# Side-chain substitutions in an antibody Fv against CspA

The cold shock protein CspA of Staphylococcus aureus presents exposed aromatic rings bordered by charges of both signs. A binder must cover the rings while accommodating the polar groups around them.

Target sequence: MKQGTVKWFNAEKGFGFIEVEGENDVFVHFSAINQDGYKSLEEGQAVEFEVVEGDRGPQAANVVKL

Starting Fv: VH: QVQLQESGPGLVKPSETLSLTCTVSGGSISGGISELGWIRQPPGKGLEWIGSILLLEFAKYNPSLKSRVTISVDTSKNQFSLKMNSMTAADTAVYYCARQDIRYVPSRKRLLPIDGDYWGQGTLVTVSS VL: QSALTQPPSVSGAPGQRVAISCTGSSANGIGGSSVHWYQQLPRTAPKLLIYGNSNRASGVPDRFSGSQSGTSASLVITGLQPEDEADYFCQSTDLSLLAEVFGTGTKVTVL

Structure prediction before any mutation:
């Protein structure tokens, strides 16, 4: 499990990036957000997540708002 | 310059499956942030979004069509495809493939500029016995 | 799901101003997401004209402008030219369904 801060998230396209101190930004798609109902993130939101390998490199999974 | 071309049958029998392919030239489909989509237009009528696939991975579909539509990508051929099952006369339309390139700008918080908007010329698909 | 509502047609003489409205229903989400505009010349594919409510796509003349307020959006064409005669469609994203929704379309006639 890693912790990071949402760098930005575009609700219309359903994706964004999570900033992790000392590491590259991590791609997040809204489907990875562990939340009932409408799934979205806001800039500056603290999150906890797992990193999995996607087709384009690492991406976030099981994202939980802190 | 990026160009898109639809290919596939112009005539489909009722209840059968439509398969269309969009061939992209002048630029890779895997190079950046792109949304690849299918839109149709019945003759003399408006546009209807069928579905799209973001970043070659995340598909979304028109809720009214989702049970019978699949969009897929073949990066080795620089192509993406539409499969639509159970065709009826109501599905007769011009089918367009489209590509939208989105630029990431670090200083922007909400708006992602659109760098490119590309459409095929459209292919008429008629559903008739 | 209803399409976004547009007037079926508007008309103007060369040099005049025309405006096209685009109104969402509660299901379409205008006001919560950006509105885009497409131009479709006769027997051609649509072409992106305005994105993100008010940003002109590359190569689009500045006589085309877009705006959005509440659940409504507007495309304005000033200095109307004969080549502006086309169908115009608005488009938005229904965020609850993650579905793209087009407007019903407006035919612009240049008199």
């Amino acid at each position: 499990m890693k912790q990071g801060t949402v760098k930005w998230f575009n609700a219309e396209k359903g994706f964004g990036f999570i900033e992790v101190e000392g590491e590259n930004d991590v791609f997040v798609h809204f489907s990875a957000i562990n939340q009932d109902g409408y799934k979205s993130l806001e800039e500056g939101q603290a999150v906890e997540f797992e990193v999995v390998e996607g087709d384009r490199g690492p991406q976030a999974a099981n994202v939980v708002k802190l | 310059q990026v160009q898109l071309q639809e290919s596939g049958p112009g005539l489909v029998k009722p209840s059968e499956t439509l398969s269309l392919t969009c061939t992209v030239s002048g630029g890779s489909i895997s190079g950046g942030i792109s949304e690849l989509g299918w839109i149709r237009q019945p003759p003399g009528k408006g546009l209807e979004w069928i579905g799209s696939i973001l970043l070659l991975e995340f598909a979304k579909y028109n809720p009214s069509l989702k049970s019978r539509v699949t969009i897929s990508v073949d990066t080795s051929k620089n192509q993406f495809s539409l499969k639509m099952n159970s065709m009826t006369a109501a599905d007769t339309a011009v089918y367009y493939c489209a590509r939208q390139d989105i630029r990431y700008v670090p200083s922007r918080k909400r708006l992602l500029p659109i760098d490119g908007d590309y459409w095929g010329q459209g292919t008429l698909v008629t559903v008739s016995s | 799901q209803s399409a976004l509502t547009q007037p079926p047609s508007v008309s103007g003489a060369p040099g005049q101003r025309v405006a096209i409205s685009c109104t969402g229903s509660s299901a379409n989400g205008i006001g919560g997401s950006s509105v885009h505009w497409y131009q479709q010349l006769p027997r051609t594919a649509p072409k992106l004209l305005i994105y993100g409510n008010s940003n002109r796509a590359s190569g689009v003349p500045d006589r085309f402008s877009g705006s959005q307020s509440g659940t409504s959006a507007s495309l304005v064409i000033t200095g109307l030219q004969p080549e502006d005669e086309a169908d115009y469609f608005c488009q938005s994203t229904d965020l609850s369904l993650l579905a793209e929704v087009f407007g019903t379309g407006t035919k612009v006639t240049v008199l």

Numbering runs sequentially along each chain. Binder residues are labelled heavy or light, and all others belong to the target. Every structure and binding effect here is a computed prediction, not an experimental finding. Each design modifies the incumbent, the best design so far, and is compared with it.

## 1. Heavy K109N

Heavy K109N leaves the predicted grip on the target about as it was. In CDR-H3, heavy Lys109 forms a salt bridge with Glu43, whereas asparagine only grazes Glu43 and Trp8. The bridge appears dispensable, and the starting design remains the incumbent.

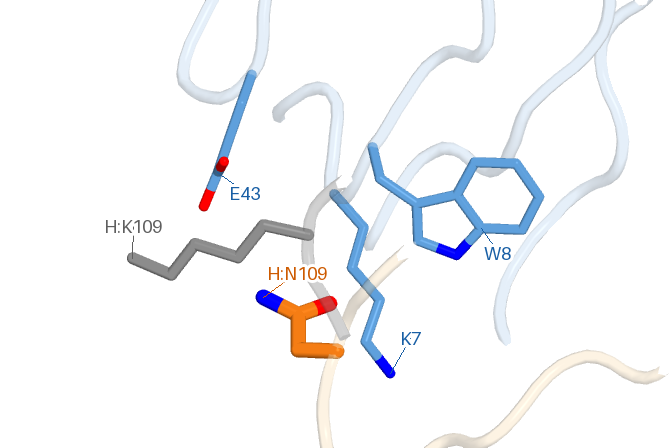
Heavy K109N near Lys7, Trp8 and Glu43, with the old binder overlaid on the new pose, the old side chain gray, the new orange and target residues blue. These views use one predicted model apiece and draw its polar contacts as dashes; the description keeps to bonds found in a majority of the models.

## 2. Heavy S107G

With heavy S107G, the modelled interaction is essentially unaffected. Neither residue at this CDR-H3 position holds a lasting contact, although light Leu95 newly meets Tyr38. The substitution is not kept.

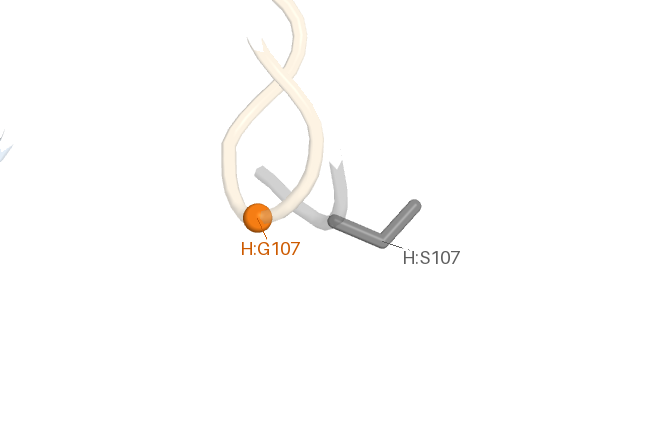
Heavy S107G, with no target residue close enough to draw.

## 3. Heavy L55N

Relative to the incumbent, heavy L55N raises predicted affinity. Like leucine, asparagine rests against Phe27 and Arg56 from CDR-H2, but its amide adds a hydrogen bond to Arg56, probably suiting this partly polar spot. Heavy Ile33 also gains Phe27, and heavy Ile102 gains Phe15. This design becomes the incumbent.

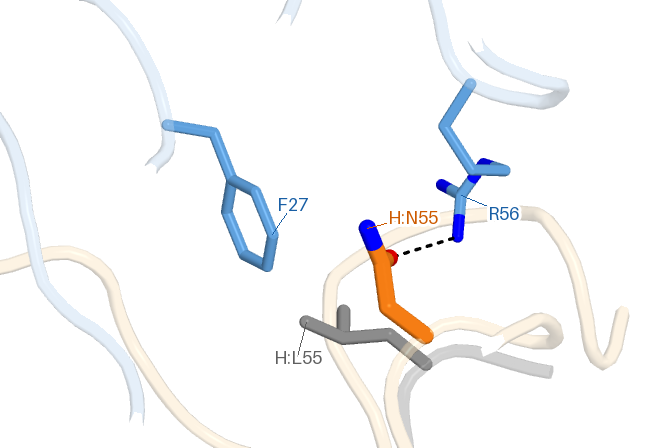
Heavy L55N beside Phe27 and Arg56.

## 4. Heavy G32S + F58L

The heavy G32S + F58L variant is predicted to be a far weaker binder and is discarded. In the incumbent, the backbone of heavy Gly32 hydrogen-bonds to Arg56, and heavy Phe58 lies against Phe27 and His29. The variant cannot be placed reliably, so its contacts are unknown.

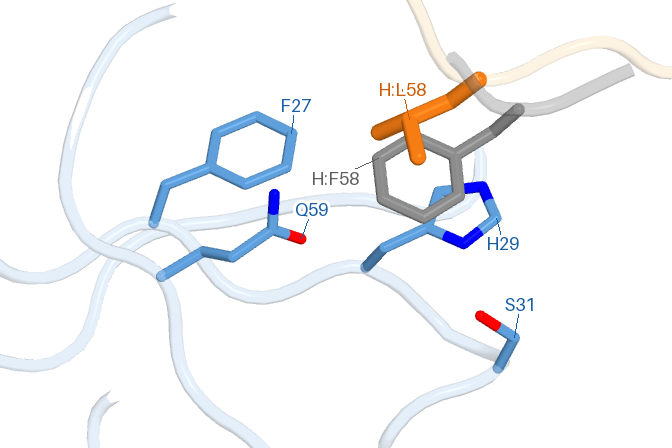
Heavy F58L near Phe27, His29, Ser31 and Gln59.

## 5. Heavy L54M + E57Y

Bearing heavy L54M + E57Y, the Fv is expected to bind much less strongly. Methionine preserves the CDR-H2 contact with Phe15. Tyrosine removes a like-charge pairing with Asp55 but gives up a hydrogen bond to Gln59, settling against Phe27 and Arg56. Heavy Asn55 loses Arg56 and heavy Ile33 loses Phe27, suggesting crowding. Neither substitution is kept.

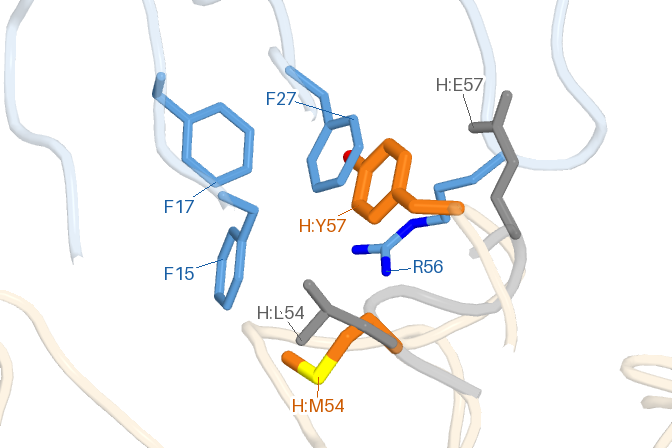
Heavy L54M + E57Y near Phe15, Phe17, Phe27 and Arg56, with the old binder overlaid on the new pose.

## 6. Heavy F58L + P113L

According to the model, heavy F58L + P113L greatly decreases binding. Heavy Leu58 retains His29 but misses Phe27, while heavy position 113 makes no stable contact with either side chain. Heavy Ile33 loses Phe27, and heavy Gln100 its hydrogen bond to Lys13. The missing ring is a plausible cause, though replacing proline may also reshape CDR-H3. The incumbent stands.

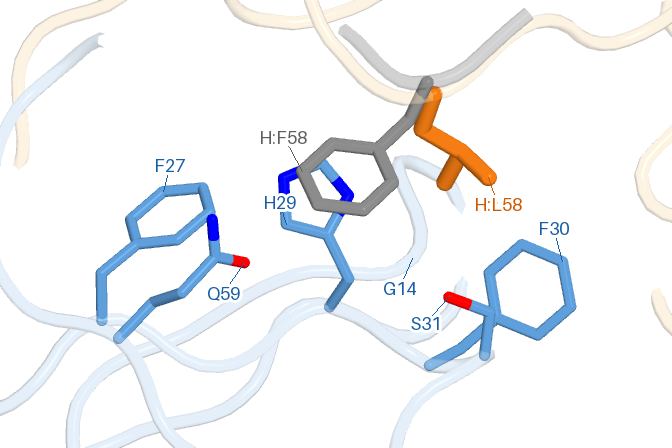
Heavy F58L near Phe27, His29 and Phe30.

## 7. Heavy L54Y + light L98I

Heavy L54Y + light L98I sharply loosens the predicted grip and is set aside. The original leucines touch Phe15 and Phe30, respectively. Tyrosine may be too bulky beside Phe15, but without a trustworthy pose the cause is unresolved.

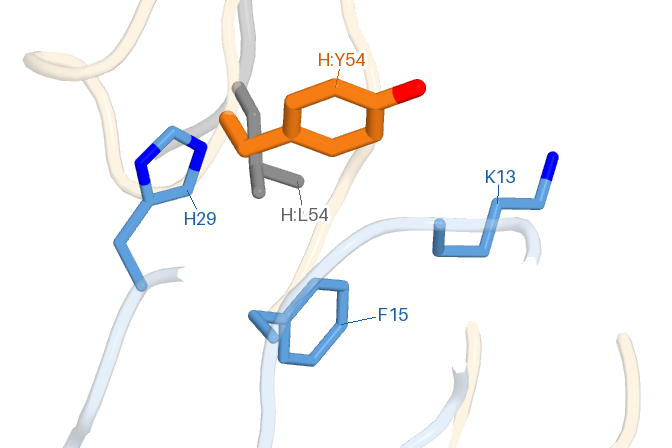
Heavy L54Y near Lys13, Phe15 and His29.

## 8. Heavy G31Y + E35P

With heavy G31Y + E35P, both in CDR-H1, the computed interaction suffers. Tyrosine, like glycine, merely brushes Arg56. Proline abolishes the salt bridge from heavy Glu35 to Lys13, the likelier cost, though it may also strain the backbone. The pair is dropped.

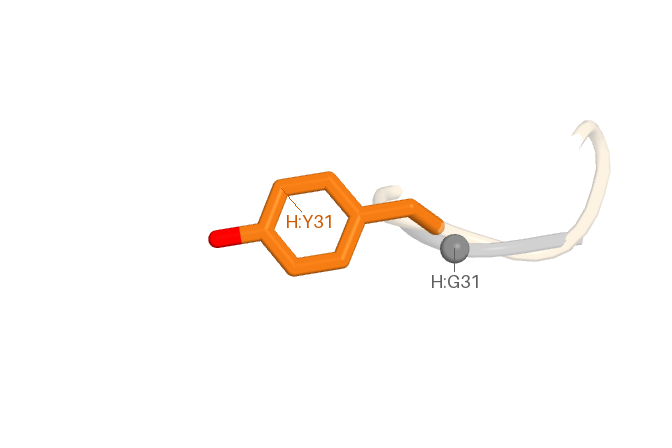
Heavy G31Y, with no target residue close enough to draw.

## 9. Light S34R

Light S34R keeps predicted affinity near baseline. The backbone hydrogen bond from CDR-L1 to Glu12 survives, while serine's side-chain bond gives way to simple contact. Despite its opposite charge, arginine forms no salt bridge with Glu12. Serine stays.

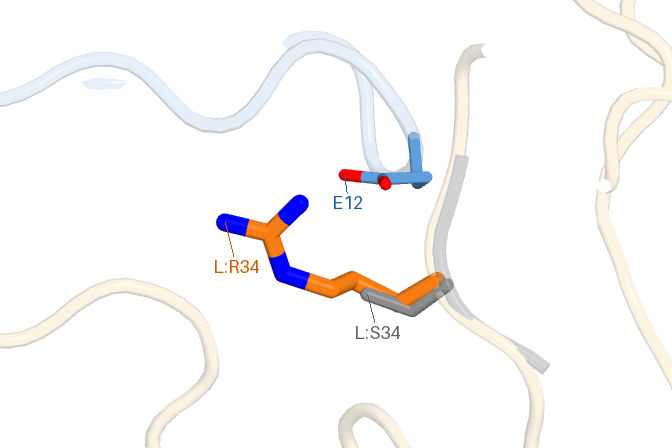
Light S34R beside Glu12.

## 10. Heavy R108W

The heavy R108W variant is modelled as neither clearly stronger nor weaker. Arginine has no consistent partner at this CDR-H3 position, and tryptophan only skims Lys7, so its ring probably buries little surface. The incumbent is unchanged.

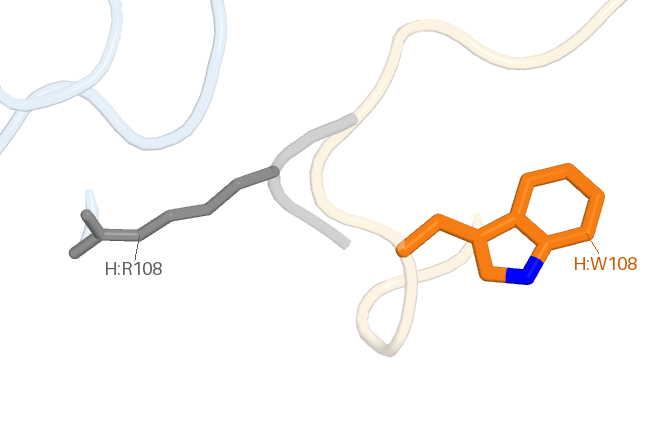
Heavy R108W, with the old binder overlaid on the new pose and no target residue close enough to draw.

## 11. Heavy F58M

Bearing heavy F58M, the Fv is predicted to bind far less strongly. Methionine keeps His29 and reaches Gly14 and Phe30, but leaves Phe27, as does heavy Ile33. New contacts from heavy Leu111 do not compensate. This lone substitution suggests that the site needs a flat ring spanning Phe27 and His29, consistent with both F58L designs. Phenylalanine is retained.

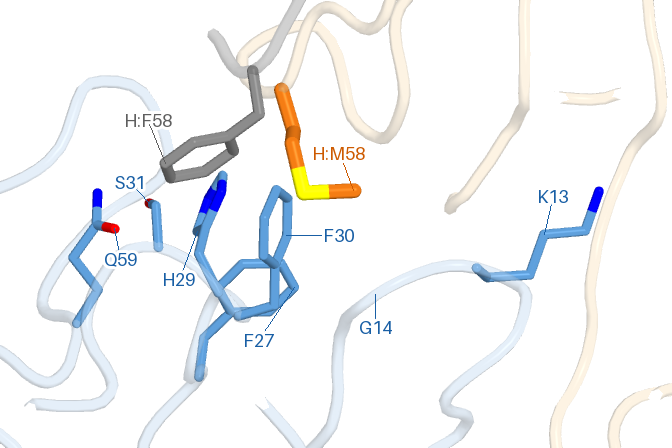
Heavy F58M near Gly14, Phe27, His29 and Phe30.

## 12. Heavy P106E + light L98N

In the model, heavy P106E + light L98N increases binding. Proline lightly touches Lys7, whereas glutamate has no settled partner in this structure. In CDR-L3, asparagine meets Phe30 as leucine does. These contacts do not explain the gain, and both substitutions enter the incumbent.

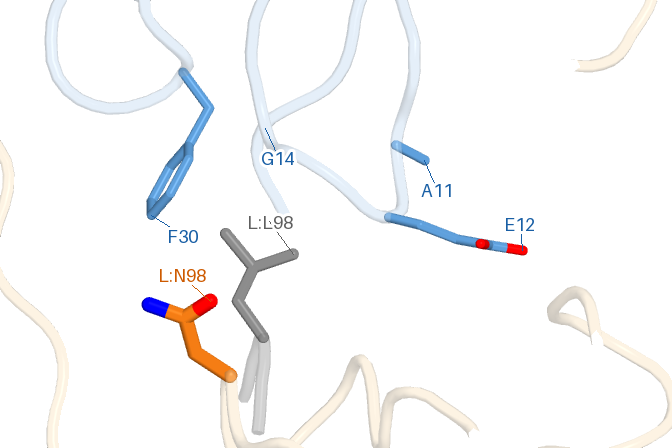
Light L98N near Ala11, Glu12, Gly14 and Phe30.

## 13. Heavy I102L + R110K

Heavy I102L + R110K tightens the predicted grip. Leucine keeps isoleucine's contacts with Lys13 and Phe15, and neither basic residue engages the target. Heavy Leu111 takes over Trp8 and Phe15 from heavy Leu112 and adds Lys13. CDR-H3 may therefore sit better, though neither substitution can be credited alone. Both carry forward.

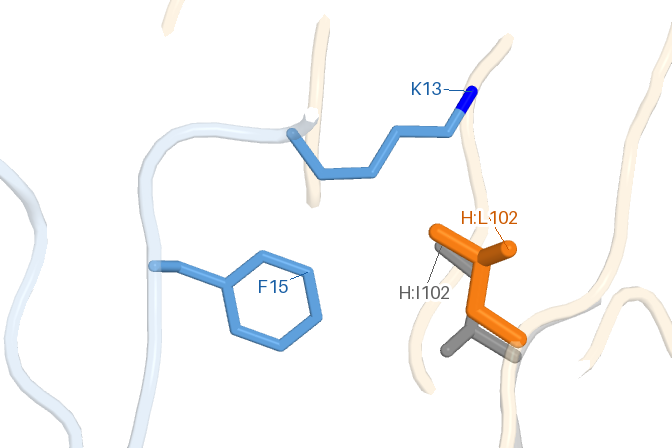
Heavy I102L beside Lys13 and Phe15.

## 14. Heavy N55Y + L102F

With heavy N55Y + L102F, the modelled interaction suffers badly. Tyrosine touches Phe27 and Arg56 without the hydrogen bond, and phenylalanine keeps Lys13 but loses Phe15. Heavy Ile33 trades Phe17 and Phe27 for Trp8, and heavy Gln100 no longer bonds to Lys13. The larger rings seem to displace their neighbours, and neither is adopted.

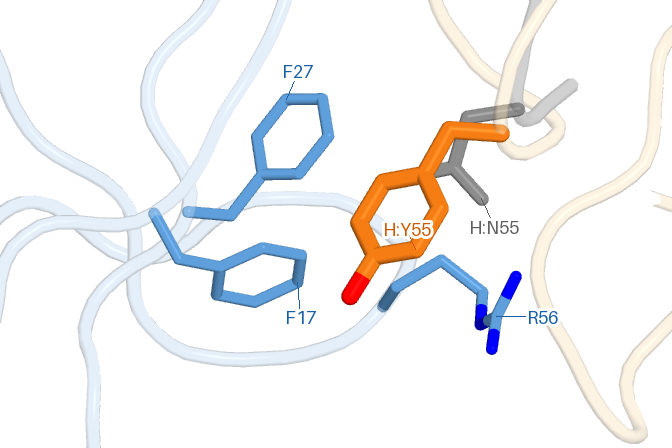
Heavy N55Y near Phe17, Phe27 and Arg56.

## 15. Heavy N55I + light S33R

Heavy N55I + light S33R lowers predicted affinity far below the incumbent's. Isoleucine contacts Phe27 and Arg56, but its side chain cannot hydrogen-bond, and arginine makes less contact with Glu12 than serine does. Heavy Ser30 loses its backbone bond to Arg56, and heavy Ile33 leaves Phe17 and Phe27. Either substitution could contribute, and both are discarded.

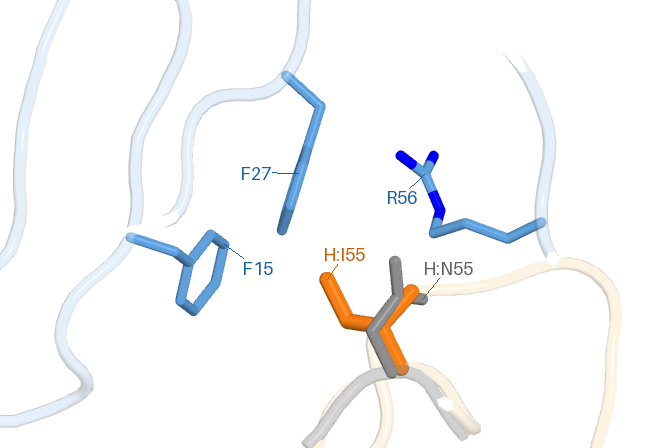
Heavy N55I near Phe15, Phe27 and Arg56.

## 16. Heavy E35S + light L95Y

The heavy E35S + light L95Y variant is a much weaker binder by prediction and is not kept. Serine removes the charge that pairs with Lys13, while tyrosine enlarges a CDR-L3 side chain lying against Glu12. The pose is too uncertain to separate their effects.

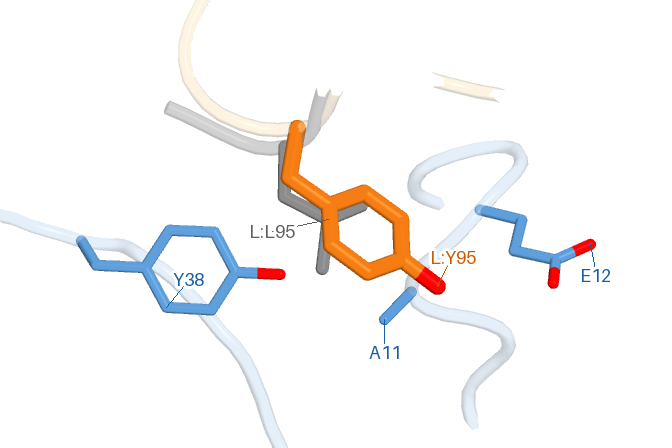
Light L95Y near Ala11, Glu12 and Tyr38.

## 17. Heavy N55Y + E57G

Bearing heavy N55Y + E57G, the Fv is expected to bind far less strongly. Tyrosine retains only Phe27, and glycine forfeits glutamate's hydrogen bonds to Gln59 and the Asp55 backbone. Heavy Ser30 and heavy Gly32 lose their backbone bonds to Arg56, and heavy Ile33 loses Phe27. Relieving the like-charge pairing with Asp55 apparently cannot offset this, and the incumbent stands.

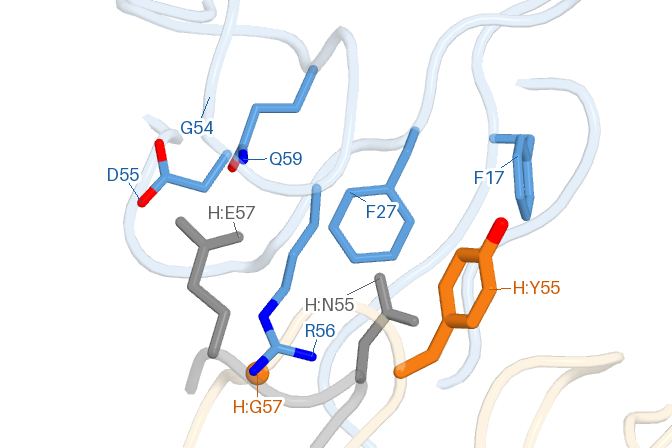
Heavy N55Y + E57G near Phe27, Asp55, Arg56 and Gln59.

## The final design

The best design is design 13, carrying heavy L55N + I102L + P106E + R110K and light L98N. It is predicted to bind far better than the starting Fv, with a confidently modelled interface in which heavy Glu106 forms a salt bridge with Lys7.

Final Fv: VH: QVQLQESGPGLVKPSETLSLTCTVSGGSISGGISELGWIRQPPGKGLEWIGSILNLEFAKYNPSLKSRVTISVDTSKNQFSLKMNSMTAADTAVYYCARQDLRYVESRKKLLPIDGDYWGQGTLVTVSS VL: QSALTQPPSVSGAPGQRVAISCTGSSANGIGGSSVHWYQQLPRTAPKLLIYGNSNRASGVPDRFSGSQSGTSASLVITGLQPEDEADYFCQSTDLSLNAEVFGTGTKVTVL

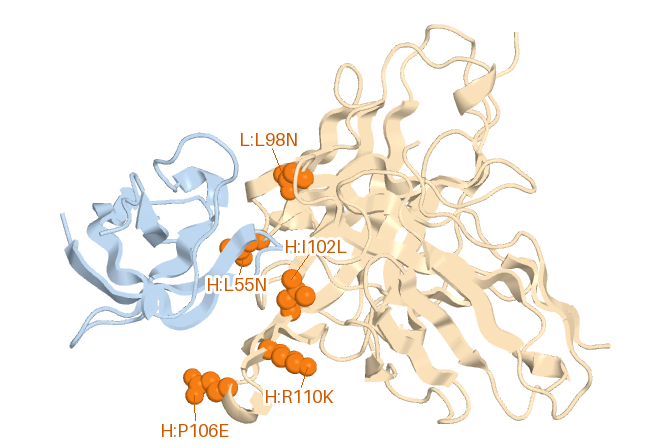
The final complex, with the target pale blue, the binder pale orange and side chains that differ from the start as orange spheres.

## What the target wants

The predictions favor a ring at heavy position 58 against Phe27 and His29, with medium aliphatic side chains over the other aromatics: heavy Ile33 on Phe15, Phe17 and Phe27, heavy Leu54 and Leu102 on Phe15, and heavy Leu111 on Trp8 and Phe15. Every design that loses the contact between heavy Ile33 and Phe27 fares far worse.

Around this core they favor hydrogen bonds and selected charges. Arg56 is served by the small amide of heavy Asn55 and the CDR-H1 backbone, Lys13 by heavy Glu35 and Gln100, Gln59 by heavy Glu57, and Glu12 by the backbone at light position 34.

They disfavor leucine or methionine at heavy 58. Aromatics at heavy 54, 55, 57 and 102 and removal of the heavy Glu35 charge also look unfavorable, although that evidence comes only from paired substitutions. The substitutions tried at heavy 107 to 109 make little predicted difference.